The target is a DUF6455 family protein from Celeribacter sp., possibly a single domain of it.

Target sequence: MPMSVNPTFRGHSMLLSEMAETLGVDLAGAVRRGDIAPLDLVNRVYRCQSCSSPDICSKFIAAHKQTGARLAPCYCRNKEALEQMARVEATPSTRARSDKR

Starting minibinder sequence: EEELIAAAKAAGKSKETINFLLIIPAFIEEVKQGKGEGNPNYRKFPKDIAEEVRENPELLKFLSKDDLDVLRALIAEAEEEEKKAKKKKKKQ

Here is the predicted structure of the unmutated complex.
């Protein structure tokens, strides 16, 4: 369990990455693929730094580490962006699936 | 870049460090292409990188020489703009 959240860019970058992973988003992959521009991701980290509740965010992540979560907490400064990305990643490739409906 | 991330994982670097190492080369590539100038973080992010590197000098091992040269130039520009702002105030 992390003892405290580093208030610097790097510390909140980790917190953002862990929240994204909890929601099923591969942020590192998204940057590599070009799905998110580097300065847009930087902006997400800066928004995370404005959050007054990093300890609660860390506890949420720890509580959902094994199960994942469908929705980000209401206090997350990146809630809508992360949930939108999660919806995109949760949609299986239609080319790769043959499920009948 | 993927080889750099794999090397950092093999060296036991944290997820925090690996994520940071991914962002820097991608940002520098945008700067080399002349992109990002309209984004307010274009000037802010190099200062934050400098602070992180100052606190964690080992991060320099994972950046290419070309990336370091670009980063140094961006930091120097930001510092010169601060000097000009202070000089302007002092002349008043």
């Amino acid at each position: 369990m992390p003892m405290s959240v580093n208030p610097t860019f790097r510390g909140h970058s980790m917190l953002l990455s862990e929240m994204a992973e909890t929601l099923g988003v591969d942020l590192a992959g998204a940057v590599r693929r070009g799905d998110i521009a580097p300065l847009d991701l930087v902006n997400r980290v800066y928004r995370c730094q404005s959050c007054s509740s990093p300890d609660i965010c860390s506890k949420f992540i720890a509580a959902h580490k094994q199960t994942g979560a469908r929705l980000a907490p209401c206090y997350c400064r990146n809630k809508e962006a992360l949930e939108q990305m999660a919806r995109v990643e949760a949609t299986p490739s239609t080319r790769a699936r043959s499920d009948k409906r | 870049e993927e080889e750099l991330i794999a090397a950092a994982k093999a060296a036991g670097k944290s997820k925090e460090t690996i994520n940071f190492l991914l962002i820097i080369p991608a940002f520098i590539e945008e700067v080399k292409q002349g992109k990002g100038e309209g984004n307010p973080n274009y000037r802010k992010f190099p200062k934050d990188i400098a602070e992180e590197v100052r606190e964690n000098p080992e991060l320099l091992k994972f950046l290419s020489k070309d990336d370091l040269d670009v980063l140094r130039a961006l930091i120097a520009e930001a510092e010169e703009e601060e000097k000009k702002a202070k000089k302007k105030k002092k002349k008043q």

All structures and changes in binding described here are computational predictions, not measurements.

The first mutant changes leucine 22 to alanine, isoleucine 23 to methionine and glutamate 37 to lysine. Predicted affinity increases, and it becomes the template. In the binder's second helix, Ala22 still meets target Ala28, while Met23 exchanges target Phe9 for Val42 and keeps Leu41. A small residue beside a flexible one may fit this hydrophobic surface better. Lys37, in a loop, makes no stable contact.

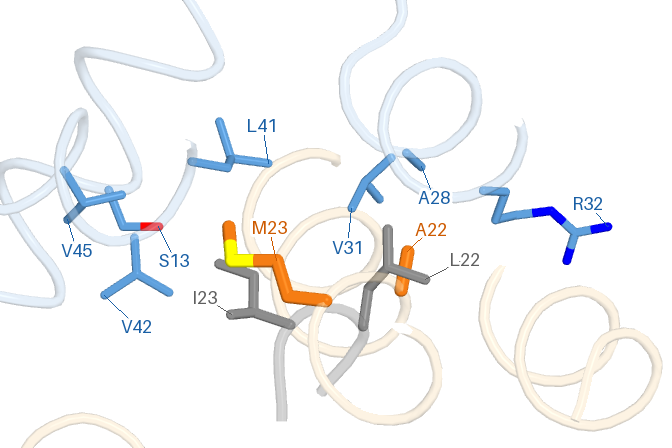
Isoleucine 23 to methionine and leucine 22 to alanine near target Ala28, Leu41 and Val42, with old side chains gray, new ones orange and target residues blue. Each close-up shows one of several predicted models, with close polar atoms joined by dashes; some don't hold up in repeat predictions, and the text doesn't count them.

Changing glutamate 16 to aspartate, asparagine 39 to lysine and phenylalanine 45 to leucine is predicted to impair binding severely. No reliable complex emerges. In the template, Phe45 of the third helix covers target Phe9, Leu39 and Val42, which the smaller leucine may fail to do. Lysine may also suit target Leu39 less than asparagine does.

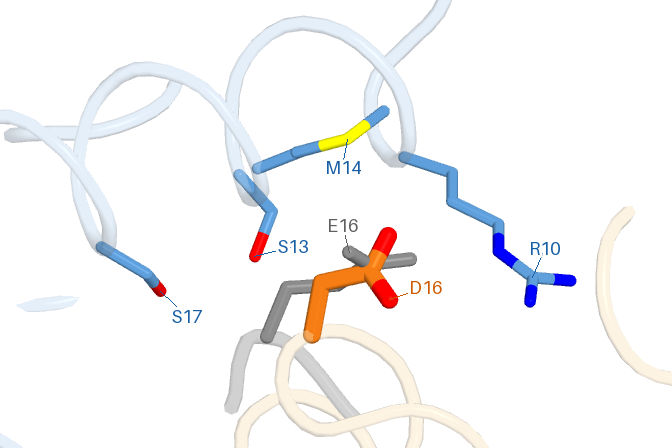
Glutamate 16 to aspartate, near target Arg10 and Met14.

With alanine 22 to tyrosine, methionine 23 to tryptophan and asparagine 56 to tyrosine, predicted affinity decreases sharply. The binder's placement becomes uncertain. Positions 22 and 23 already rest against target Ala28, Leu41 and Val42, so two large rings plausibly crowd the interface.

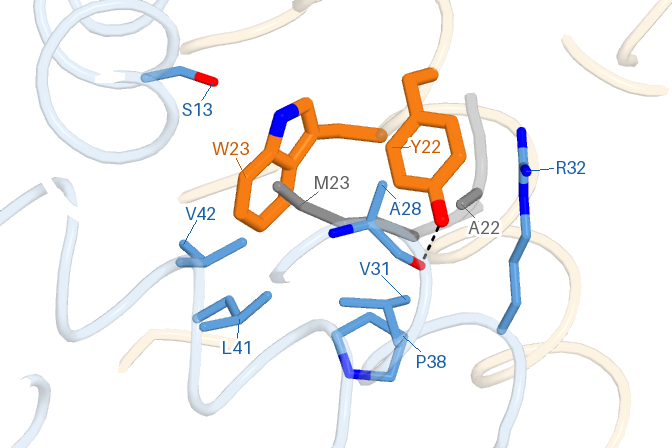
Methionine 23 to tryptophan and alanine 22 to tyrosine, near target Ala28, Leu41 and Val42.

The mutant combining lysine 44 to glutamine, glutamate 55 to phenylalanine and asparagine 56 to aspartate scores below the template. Gln44 retains target Tyr46, and positions 55 and 56 still only graze target Arg10. The cost may lie elsewhere, as binder Asn19 trades its contacts with target Ser17, Leu27 and Ala28 for a hydrogen bond to Ser13.

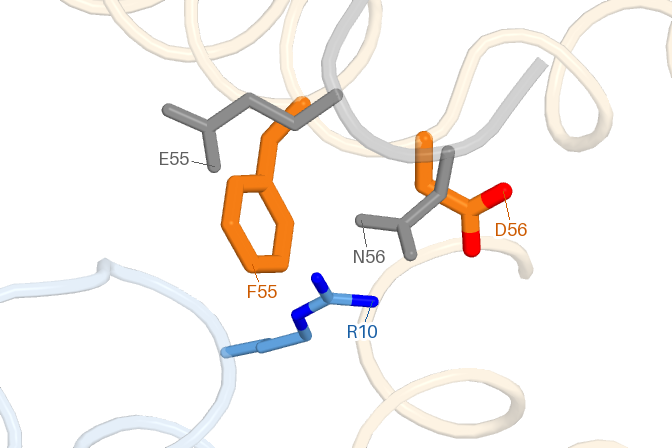
Glutamate 55 to phenylalanine and asparagine 56 to aspartate beside target Arg10, with the old binder superimposed on the new pose.

Predicted binding is essentially unchanged by glutamate 16 to aspartate, glutamate 30 to aspartate and lysine 47 to leucine, so the template stays. Asp16 adds a salt bridge to target Arg10 and hydrogen bonds to Ser13 and Ser17, Asp30 keeps target Pro38, and Leu47 finds no partner. The new polar bonds may merely repay the cost of displacing water.

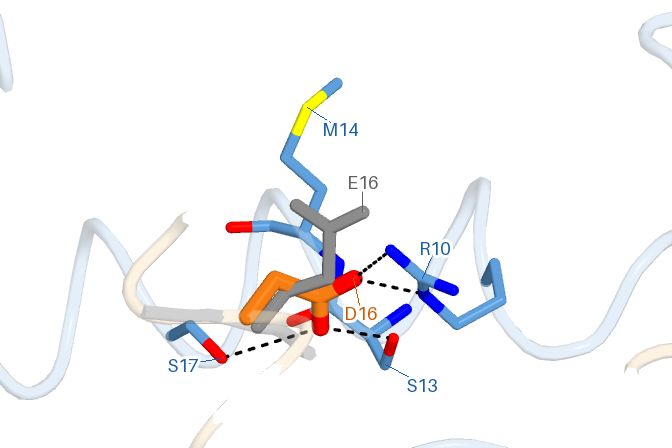
Glutamate 16 to aspartate, among target Arg10, Ser13, Met14 and Ser17.

Mutating phenylalanine 20 to leucine, glycine 36 to tyrosine and leucine 59 to lysine greatly reduces predicted binding. The complex cannot be modelled reliably. Leu20 could alter packing on target Phe9, Tyr36 could strain a loop that skirts target Leu39, and Lys59 brings positive charge near target Arg10.

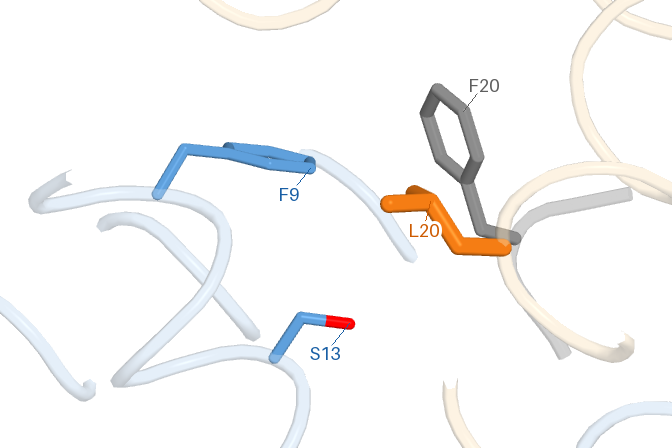
Phenylalanine 20 to leucine, near target Phe9 and Ser13.

Glutamate 1 to aspartate with glutamate 16 to alanine is predicted to improve binding, and both are carried forward. Asp1 makes no lasting contact here. Ala16 preserves the packing on target Met14, suggesting that a small, helix-favoring residue suffices, and binder Leu59 now lies against target Arg10.

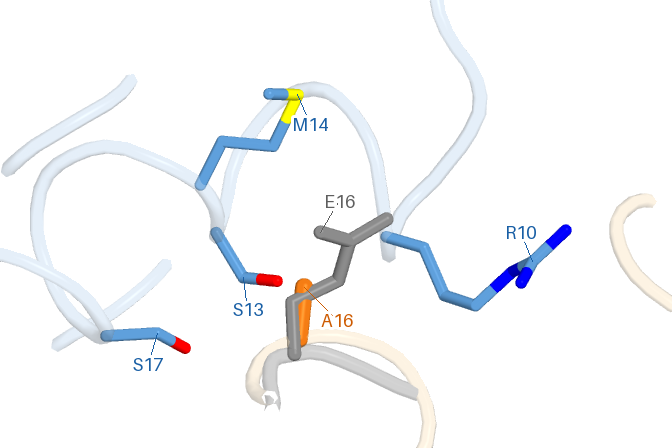
Glutamate 16 to alanine, near target Ser13 and Met14.

A mutant carrying asparagine 19 to isoleucine, asparagine 56 to leucine and glutamate 58 to histidine scores far below the template. It has no dependable pose. The substitutions remove the groups that hydrogen-bond to target Ser17 and the Ala28 backbone from position 19, and to target Arg10 from position 56. Isoleucine, branched close to the backbone, may fit too poorly to compensate.

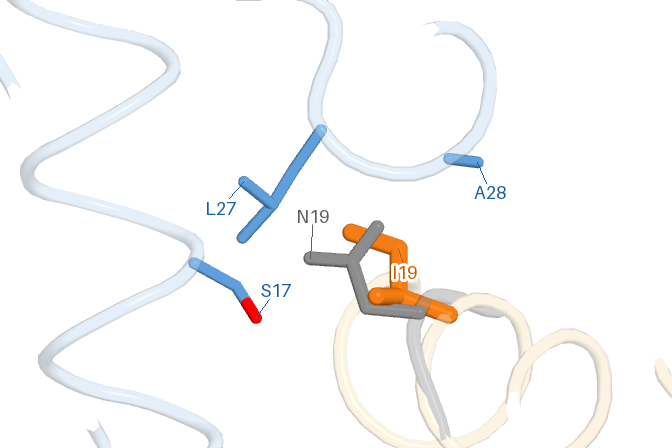
Asparagine 19 to isoleucine, near target Ser17, Leu27 and Ala28.

Predicted affinity falls steeply with alanine 26 to methionine and glutamate 30 to alanine. Both positions keep target Pro38, and Met26 also reaches Ala28 and Val31. However, binder Asn19 loses target Ser17, Leu27 and Ala28, as though the added bulk levers the second helix out of place.

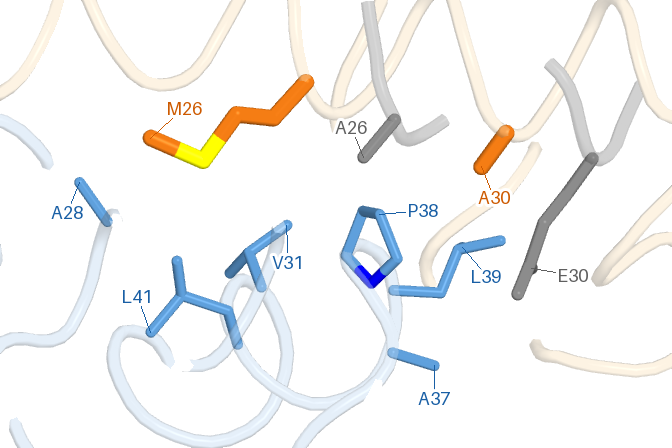
Alanine 26 to methionine and glutamate 30 to alanine, near target Ala28, Val31 and Pro38.

Phenylalanine 20 to isoleucine, paired with asparagine 39 to threonine, is markedly inferior by the score. Ile20 maintains the contacts with target Phe9 and Arg10, but Thr39 lets go of target Leu39, and binder Asn19 and Ala22 both lose target Ala28. The loop mutation is therefore the likelier cause, though it is not isolated.

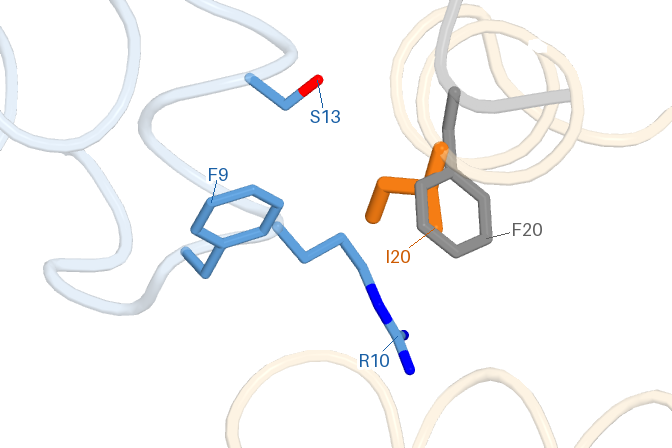
Phenylalanine 20 to isoleucine, near target Phe9, Arg10 and Ser13.

Introducing isoleucine 18 to lysine and glycine 36 to glutamate is predicted to impair binding greatly. No convincing arrangement is found. The original residues only brush target Ala28 and Leu39, respectively, so lost contacts explain little. The new charges may be unwelcome beside nonpolar residues, or the loop may need glycine's flexibility.

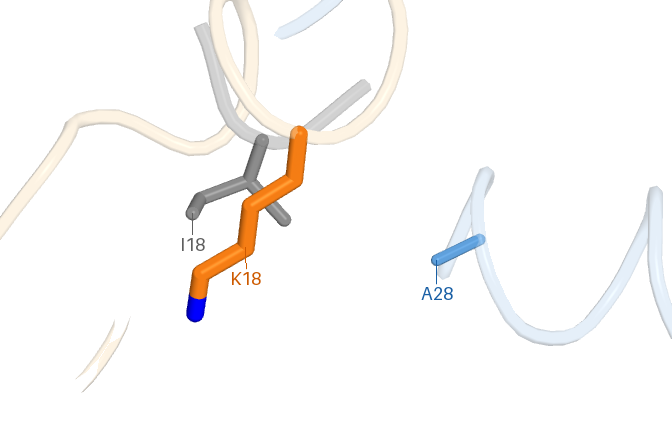
Isoleucine 18 to lysine, beside target Ala28.

For glycine 36 to leucine, tyrosine 42 to phenylalanine and glutamate 55 to asparagine, predicted binding is much reduced. The pose is again unresolved. In the template, Tyr42 rests on target Leu39 and Glu55 on target Thr8. Either change could matter, but the repeated replacement of Gly36 casts suspicion on the loop.

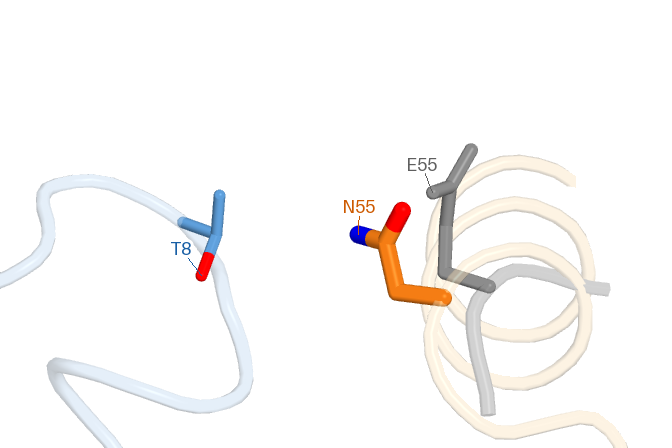
Glutamate 55 to asparagine, beside target Thr8.

Glutamate 2 to aspartate, asparagine 39 to leucine and asparagine 41 to alanine together score well below the template. The shorter Asp2 loses a salt bridge to target Arg32. Ala41 still touches target Val42 and Tyr46 but cannot hydrogen-bond to the backbone of target Leu39. The binder's new leucine preserves packing on that residue, apparently without offsetting these losses.

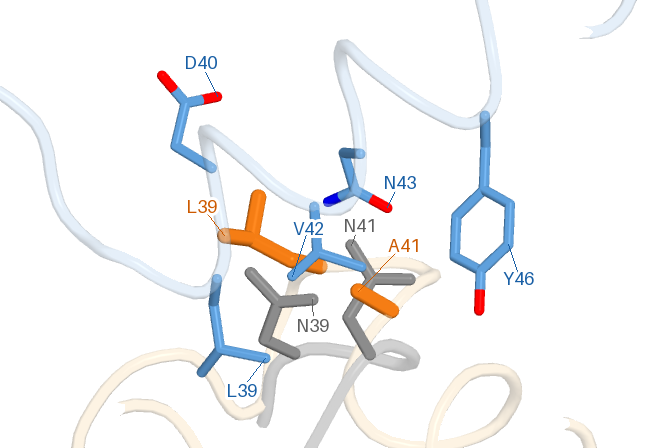
Asparagine 41 to alanine and asparagine 39 to leucine, near target Leu39, Val42 and Tyr46.

Threonine 17 to aspartate, asparagine 19 to leucine and phenylalanine 20 to isoleucine increase predicted affinity, giving a new template. Asp17 turns a hydrogen bond with target Arg10 into a salt bridge. Leu19 gives up its predecessor's hydrogen bonds and packs on target Ser13 and Leu27, so this position evidently need not be polar. Ile20 keeps target Phe9 and is tolerated in this combination.

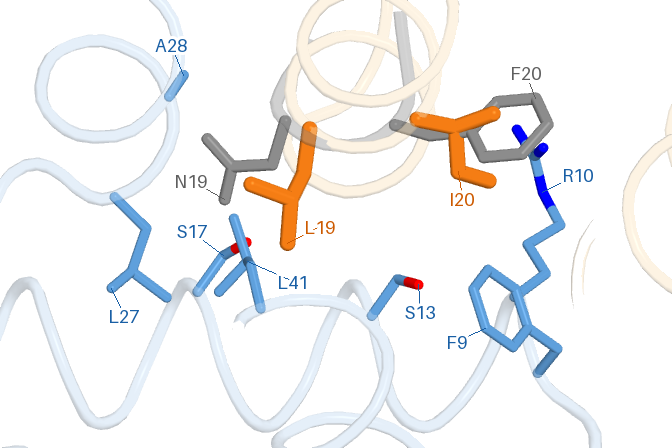
Asparagine 19 to leucine and phenylalanine 20 to isoleucine, near target Phe9, Ser13 and Leu27.

The combination of glycine 36 to leucine, lysine 44 to valine and phenylalanine 45 to tryptophan lowers predicted affinity drastically. Leu36 remains peripheral, Val44 loses target Tyr46, and Trp45 abandons target Phe9, Leu39, Val42 and Tyr46. The third helix seems to pull away, perhaps because tryptophan is too large for the site.

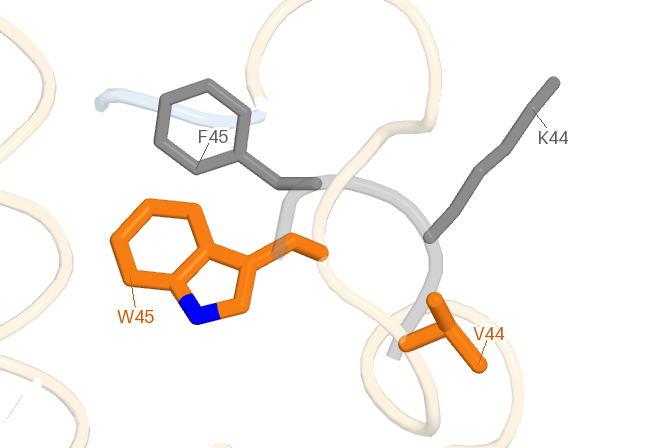
Phenylalanine 45 to tryptophan and lysine 44 to valine, with the old binder superimposed on the new pose and no target residue close enough to draw.

With isoleucine 28 to leucine and asparagine 56 to histidine, the design is inferior by the score. His56 gains packing and a hydrogen bond with target Arg10, while binder Asn41 loses target Leu39. Position 28 has no regular target contact before or after, so any harm from it is presumably indirect.

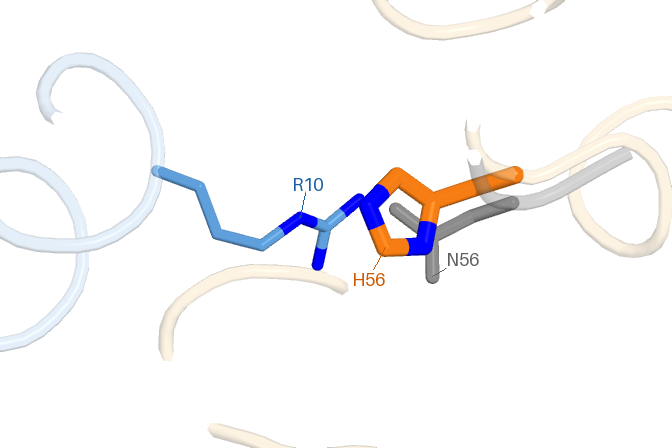
Asparagine 56 to histidine, beside target Arg10.

Alanine 7 to arginine, lysine 44 to arginine and asparagine 56 to histidine improve predicted binding, and all are kept. Arg7 has no stable target partner. Arg44 retains target Tyr46, whose ring suits a flat guanidinium group, and His56 again engages target Arg10. Binder Asn41 exchanges target Leu39 and Val42 for a hydrogen bond to Asn43. Since the preceding mutant also has His56 and loses that Leu39 contact, the difference probably lies at position 7, 28 or 44.

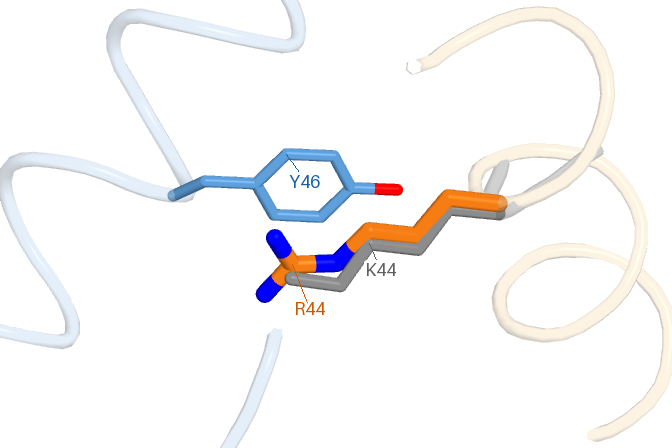
Lysine 44 to arginine, beside target Tyr46.

This last mutant is the best design overall, with a confidently modelled interface and predicted binding far above that of the start.

Final sequence: DEELIARAKAAGKSKADILILAMIPAFIEEVKQGKGKGNPNYRRFPKDIAEEVREHPELLKFLSKDDLDVLRALIAEAEEEEKKAKKKKKKQ

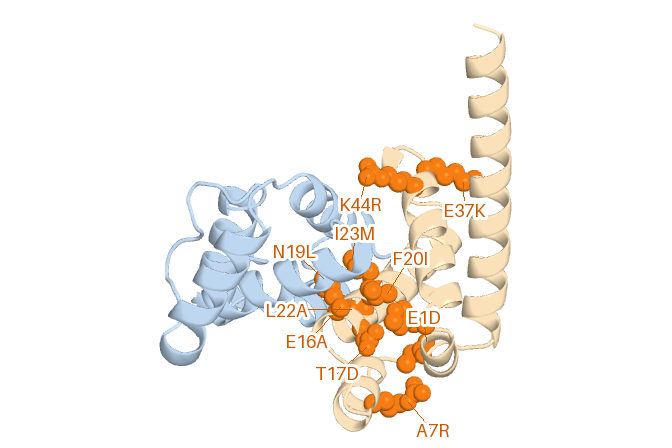
The final complex, with the target pale blue, the binder pale orange and side chains that differ from the start as orange spheres.

The predictions favor a binder that covers the target's hydrophobic Phe9, Leu27, Ala28, Pro38, Leu39, Leu41 and Val42 with closely sized side chains. These are alanine at binder positions 22 and 26, leucine at 19, isoleucine or phenylalanine at 20, methionine at 23, and phenylalanine at 27 and 45. Alanine also suffices at 16, against target Met14. Polar partners surround this core: binder Asp17, Glu52 and His56 for target Arg10, Lys15 for target Glu21, and Asn41, Arg44 and Asp48 around target Asn43 and Tyr46.

The predictions disfavor large rings at binder positions 22 and 23, added bulk at 26, and replacement of Gly36, Asn39 or Phe45. Because every mutant carries several mutations, these preferences remain inferences from combinations.